# Recognition of a winged helix domain by a nanobody

A protein surface rich in lysine and arginine poses an awkward chemical problem. The charged tips of these side chains are costly to strip of water, while their hydrocarbon stems invite burial, so a partner has to accommodate both. The target here, a winged helix DNA-binding domain-containing protein from Actinomycetota, presented such a surface to a nanobody (VHH) of 125 residues.

Target sequence: MTTEPTGSSTGDAAEHHPRHTLDEVIHSPVRLSVVAALSGVEKADFKTLRDTIELSDPTLSKQLTVLEAAGYVEISKERSGRRARTWVRLTGAGRAALGAHLDALRAIADLRLPPTSPPGA

Starting nanobody: QVQLVESGGGLVQAGGSLRLSCAASGSDVGGGVMGWYRQAPGKQRELVAAIDSDGFTDYADSVKGRFTISRGNAKNTVYLQMNSLSVEDTAVYYCAATAGLTTDLEEGPEGYYYWGQGTQVTVSS

A model of the two together, with the target as the first chain:
Amino acid sequence: MTTEPTGSSTGDAAEHHPRHTLDEVIHSPVRLSVVAALSGVEKADFKTLRDTIELSDPTLSKQLTVLEAAGYVEISKERSGRRARTWVRLTGAGRAALGAHLDALRAIADLRLPPTSPPGA
Amino acid sequence: QVQLVESGGGLVQAGGSLRLSCAASGSDVGGGVMGWYRQAPGKQRELVAAIDSDGFTDYADSVKGRFTISRGNAKNTVYLQMNSLSVEDTAVYYCAATAGLTTDLEEGPEGYYYWGQGTQVTVSS
């Protein structure tokens, strides 16, 4: 009895277009900008993030609520007496999701149509 | 969009009480600060009381011990209980709110993004 090598490699290759792995929460010009800015720091206060991304308070607040609901940011208050500052940090899940999303974007951008070549040979 | 609607103003004798209410419509209010400002004729608008989403409060010195700000169960409503009113409390009272996650209780009026149209409180002697 002939035995073929057990040639199955680990895992299947992905068989679909890379757009299907984009993260819909991060695939927004504003939310991508927010997540990317947060990836470069431990945390940022609300006003600094707002001014860096050039958003209004209502727009940034709305986008952070979406990101928090997805588990991608943590929002905390730091209180000193009657003063409070809102801090925003990218979570581990948010950092991983950003990385995967950027990889998907790169794969989309690098995908090329097959070359038009004469029949070979 | 946020809209703030005040109610509860009116005419009251000195020593009396009123309760103002402010109802916010819209999704961008419950995470920030809501408060009350007032403006008497010929004076600048001044903070009366503010409350953040965690329930921390700030009061103008002139109203401490007499006024109490509180937030309703749905967090979209704030109330101002005004006791021991005097003629110096006569003003138009405006409800105000920060946008979303802006949380500094000592923010000046320029940090409040949303404003109601105001309700008149008149205290007669």

Every structure and binding effect described here was predicted by computation, not measured. Residues are numbered sequentially along each chain, not by an antibody scheme. In each round a script made substitutions in the nanobody's binding loops (CDR1, CDR2 and CDR3), and the variant was compared with the best design so far, called the reference. The first reference was the starting nanobody, which could not be placed reliably on the target.

Round 1. D52R reversed a charge in CDR2, at an aspartate with no assignable partner. In summary, the predicted change was neutral. R52 lay against target A84 and hydrogen-bonded to the backbone of target G81, but it also approached target R79, and repulsion between the two arginines may have cancelled the gains. The substitution was not kept.

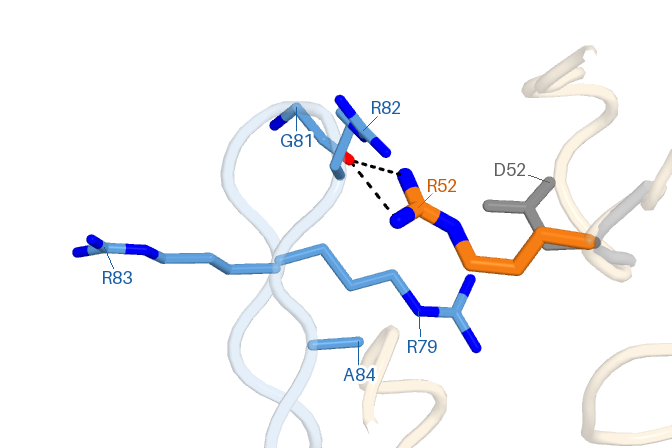
D52R near target R79, G81 and A84, with the old binder laid onto the new pose, the old side chain in gray, the new in orange and target residues in blue. Throughout, dashed lines are the polar contacts of just the one model drawn; the text follows the consensus of the predictions, so the two can differ.

Round 2. E106D shortened an acidic CDR3 side chain whose contacts were unknown. Carrying it, the binder was predicted to attach about as firmly as before. D106 formed a salt bridge with target R82, which was apparently too little to displace the reference.

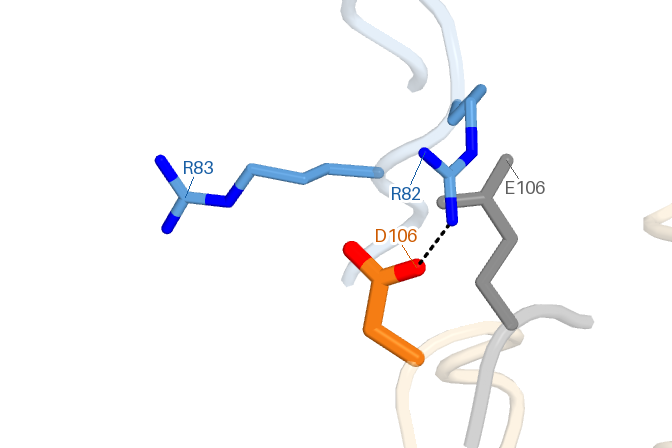
E106D beside target R82 and R83.

Round 3. D28M replaced a CDR1 aspartate, also without defined contacts, by a flexible nonpolar residue. The variant was expected to bind about as tightly as the reference. Its position on the target remained uncertain, and it was set aside.

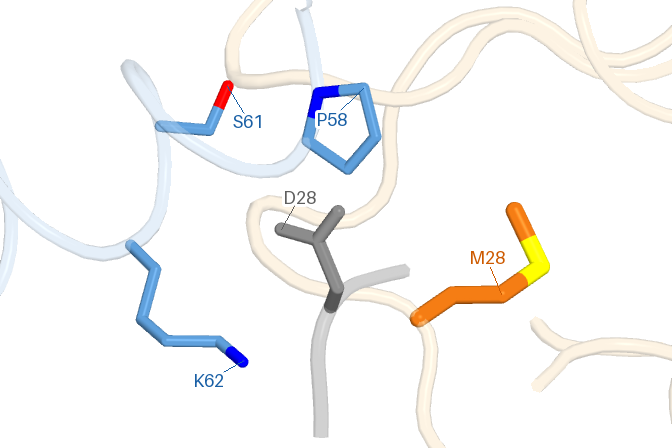
D28M with target P58, S61 and K62.

Round 4. F56V exchanged a CDR2 aromatic ring of undetermined role for a small branched group. The computed effect was neutral. V56 rested against target R79, a contact that seemed to offer no net advantage, and the reference stood.

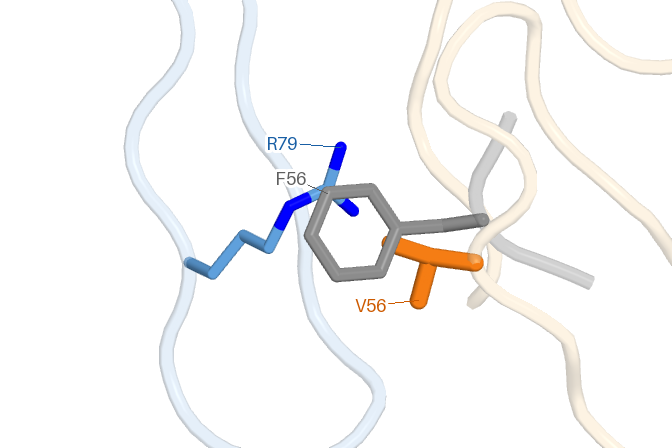
F56V beside target R79.

Round 5. T103M lengthened a CDR3 side chain of unknown contacts and removed its hydroxyl. With methionine there, the modelled attachment was about equally firm. M103 touched target K77, but this alone was apparently insufficient, and threonine stayed.

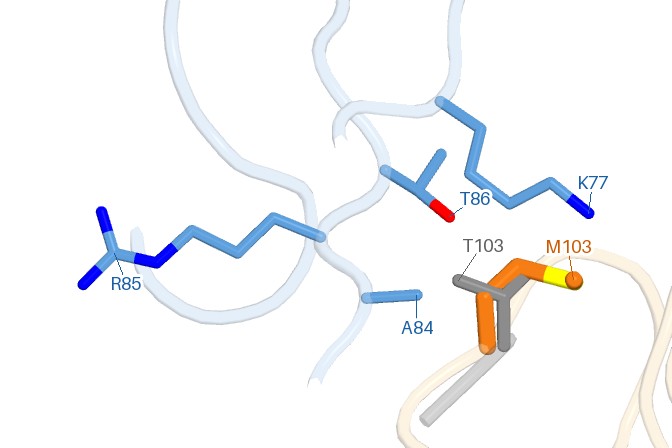
T103M with target K77, A84, R85 and T86.

Round 6. D28M, F56E and A99Y altered all three loops, at residues with no established partners. This variant was expected to bind more weakly than the reference and was discarded. It had no dependable pose to explain the loss. Since D28M alone had been neutral, suspicion fell on the other two substitutions or on the combination.

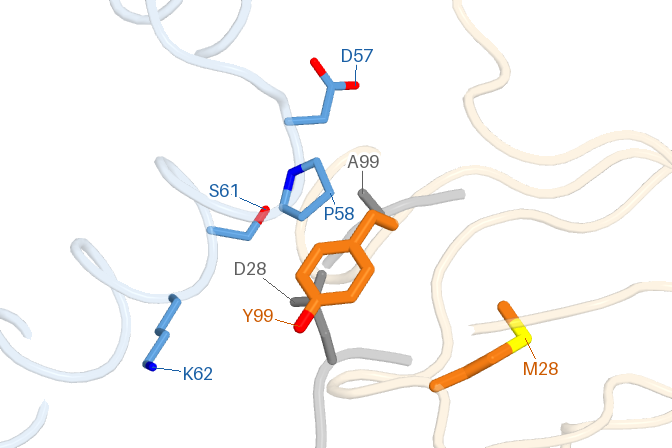
A99Y and D28M with target D57, P58, S61 and K62.

Round 7. D54Y and F56W added aromatic bulk to CDR2, while L101G removed a side chain from CDR3; the original contacts were again unknown. The prediction was a setback, and the reference stood. The variant could not be placed with confidence, so lost charge, added bulk and a more flexible loop all remained possible causes.

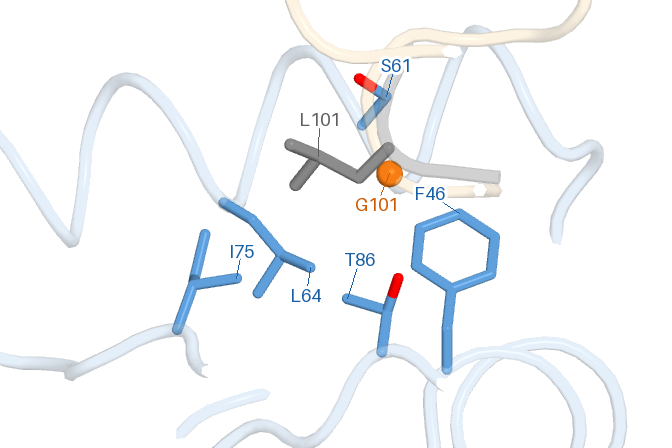
L101G with target F46, S61, L64, I75 and T86.

Round 8. F56Q, T103Y and D104L made CDR2 more polar and CDR3 more hydrophobic, at positions still unplaced in the reference. Carrying all three, the binder was predicted to hold on about as firmly as before. Y103 packed against target K77 and A84 and hydrogen-bonded to that lysine, L104 made a main-chain hydrogen bond with the backbone of target A84, and Q56 found no lasting partner. Gains and losses may have balanced, and none of the three was kept.

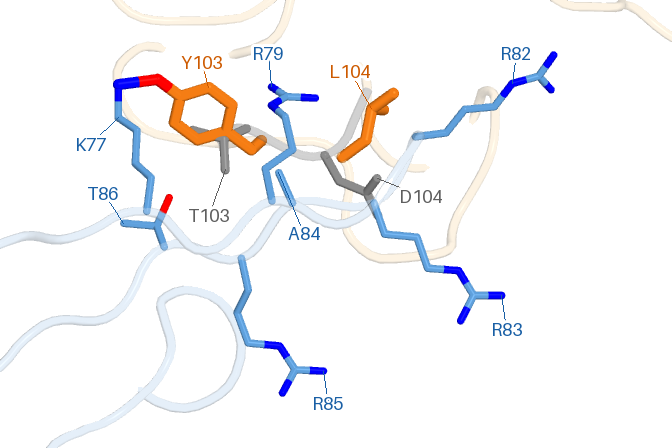
T103Y and D104L with target K77, R79 and R82 to T86.

Round 9. T102I and Y113H changed two CDR3 residues whose partners were undefined. The variant was expected to bind more tightly, and it became the reference. I102 settled against target F46 and D57, and H113 against target P58. Burial of isoleucine beside a phenyl ring was a plausible source of the gain, although neither substitution was tested alone.

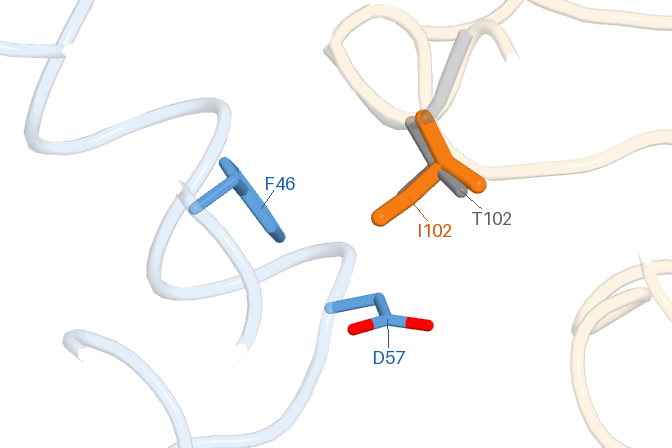
T102I beside target F46 and D57.

Round 10. T103I replaced a CDR3 threonine that had leaned on target K77 and hydrogen-bonded to target T86. The computed result was an improvement, and it was carried forward. I103 gave up the hydrogen bond but packed against target K77, A84 and R85, while binder E106 gained packing against target R82. A compact, branched hydrocarbon probably suited this strand surface. Methionine and tyrosine had brought no gain here, but they were tried in the starting design, so either shape or context could explain the difference.

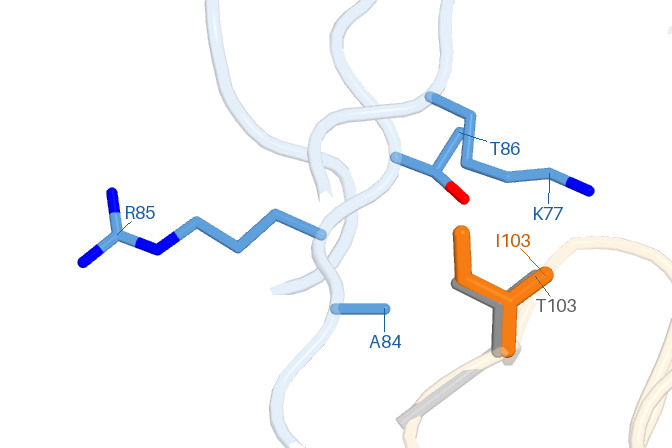
T103I with target K77, A84, R85 and T86.

Round 11. E106T removed a CDR3 glutamate that had packed against target R82 and R83 and formed salt bridges with both. With threonine, the binder was predicted to attach more firmly, and the reference was updated. T106 retained only the packing against target R82, so the contacts did not explain the gain. Exposed ion pairs often barely repay the cost of ordering and desolvating them, which would also fit the neutral E106D.

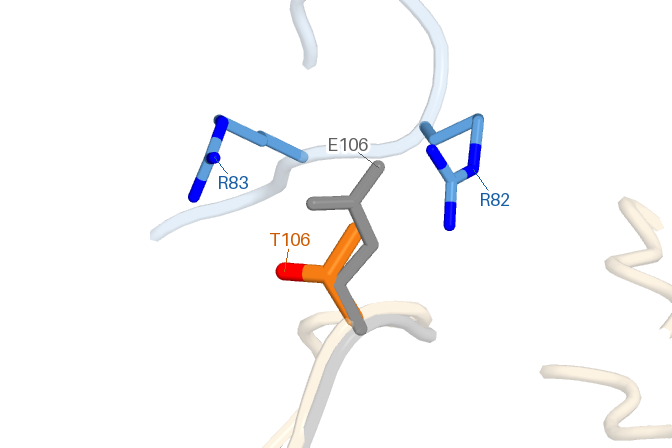
E106T beside target R82 and R83.

Round 12. D28N neutralized the CDR1 aspartate that hydrogen-bonded to target S61, and D52E lengthened the CDR2 aspartate paired with target R79. The variant was expected to bind far more weakly than the reference and was dropped. It no longer adopted a reliable pose. Conservative as both substitutions looked, the charge at position 28, the reach at position 52, or both may have mattered.

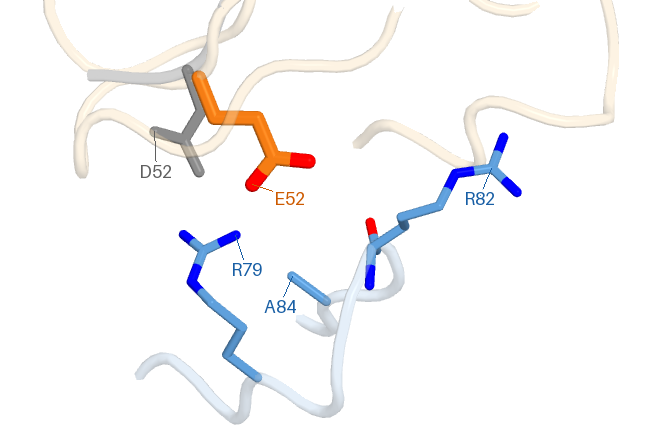
D52E near target R79, R82 and A84, with the variant laid onto the earlier design's pose.

Round 13. F56I replaced the CDR2 ring that lay against target R79. The prediction amounted to a neutral change, and the reference stood. I56 touched the same arginine, as valine had, suggesting that this contact did not require an aromatic ring.

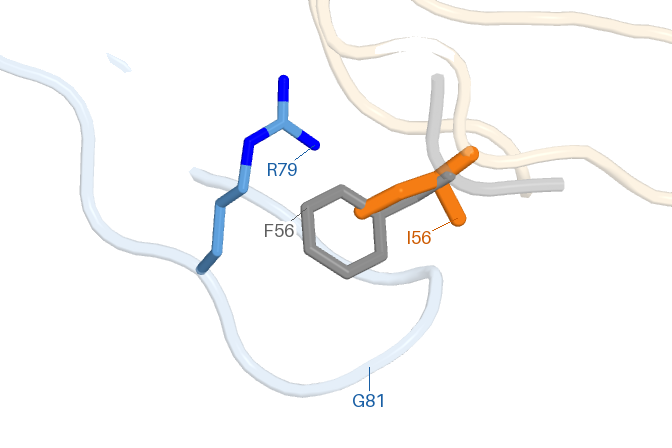
F56I beside target R79 and G81.

Round 14. D28I put a hydrocarbon in place of the CDR1 carboxylate bonded to target S61. So altered, the binder was predicted to attach less firmly, and aspartate was retained. I28 made no persistent contact; binder V29 gained one with target T65, while binder I103 lost its contact with target R85. The docked loop seemed to prefer a polar or acidic residue here, a preference that D28M could have missed in the poorly placed starting design.

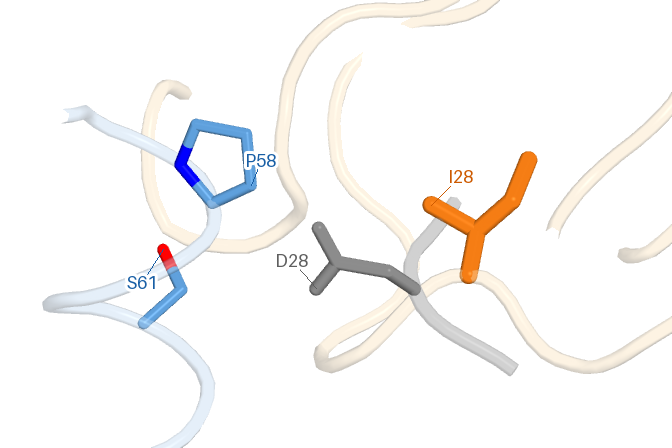
D28I with target P58 and S61.

Round 15. T106V, H113Y and Y114R were made together in CDR3. T106 had touched target R82, H113 target D57 and P58, and Y114 the same proline. Much weaker binding was expected of this variant, and it was rejected. Y113 still met target P58, but V106 and R114 had no stable partners. Binder D28 and S53 also lost hydrogen bonds to target S61 and K77, respectively, and binder A99 left target P58. Poorer packing around the proline may have shifted the whole interface, though no single substitution could be blamed.

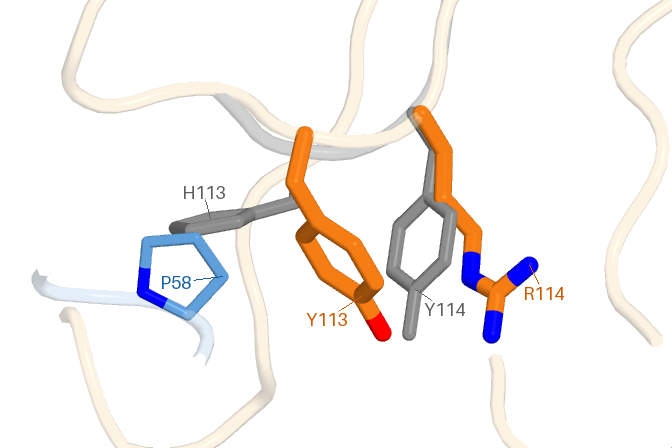
H113Y and Y114R near target P58, with the old binder laid onto the new pose.

Round 16. I102E charged a CDR3 position that packed against target F46, K47 and D57, while D104Q neutralized one lying against target R83 and A84. The predicted outcome was a severe setback, and neither was kept. No trustworthy pose remained. A carboxylate between a phenyl ring and an aspartate would probably be unfavorable, but the loss of binder D104 may also have contributed.

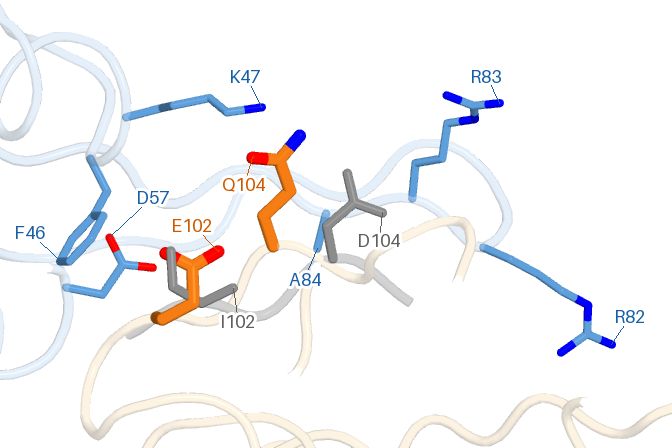
I102E and D104Q with target F46, K47, D57 and R82 to A84.

Round 17. Y114F removed the hydroxyl from a CDR3 ring resting on target P58. The binder was predicted to attach with about equal firmness, and the reference was unchanged. F114 kept the proline contact, suggesting that the ring was sufficient. The hydrogen bond from binder D28 to target S61 disappeared without evident cost, so its loss alone was unlikely to explain round 14.

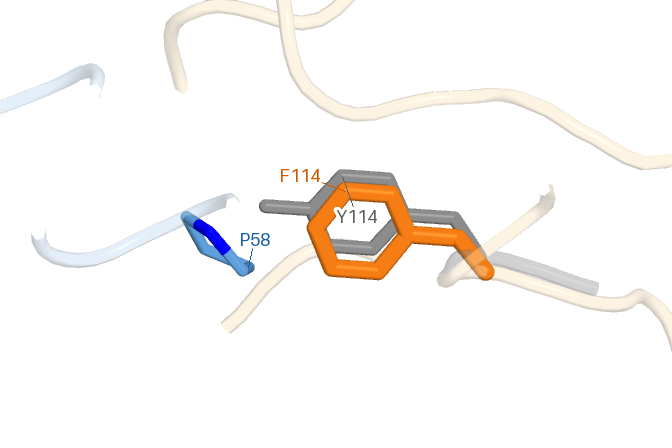
Y114F beside target P58.

Round 18. G30D, at a CDR1 glycine with no regular partner, was combined with F56I and Y114F, whose original rings touched target R79 and P58, respectively. The variant was expected to bind more tightly and became the reference. F114 stayed on the proline, neither D30 nor I56 made a sustained contact, and binder D28 again lost its bond to target S61. These contacts did not account for the gain. Because the other two substitutions had each been neutral, long-range attraction between D30 and the basic site was a possible cause, but G30D was never tested alone.

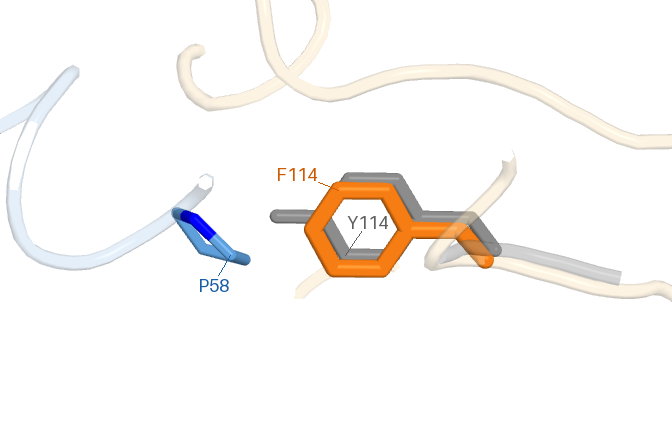
Y114F and target P58 in the round 18 variant.

The best design overall came from round 18 and carried G30D, F56I, T102I, T103I, E106T, Y113H and Y114F. It was predicted to bind far better than the starting nanobody, although its interface was modelled with only moderate confidence.

Final nanobody: QVQLVESGGGLVQAGGSLRLSCAASGSDVDGGVMGWYRQAPGKQRELVAAIDSDGITDYADSVKGRFTISRGNAKNTVYLQMNSLSVEDTAVYYCAATAGLIIDLTEGPEGYHFWGQGTQVTVSS

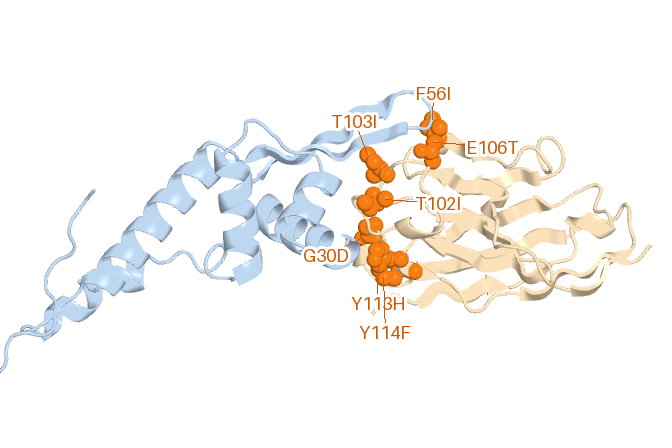
The final complex, with the target pale blue, the binder pale orange and the side chains that differ from the start as orange spheres.

The predictions favored a hydrophobic center in CDR3. Binder L101 lay among target F46, S61, L64, I75 and T86, binder I102 against target F46 and D57, and binder I103 across target K77, A84 and R85; of these, only I103 had its benefit isolated. Next to them, binder D104 and L105 hydrogen-bonded to the target backbone at A84 and R82. Binder A99, H113 and F114 gathered around target P58, with either phenylalanine or tyrosine serving at position 114.

Around that center, the favored design kept acidic side chains: binder D28, D52, D54, D58 and E107 paired with target K62, R79, K77, R82 and K47, respectively. Not every salt bridge helped, since threonine was preferred to glutamate at binder position 106, and position 56 needed no ring. The predictions argued against isoleucine at binder position 28 and, on the evidence of combined substitutions only, against removing the L101 side chain, placing charge at 102 or 114, or altering D28 and D52 together, however conservatively.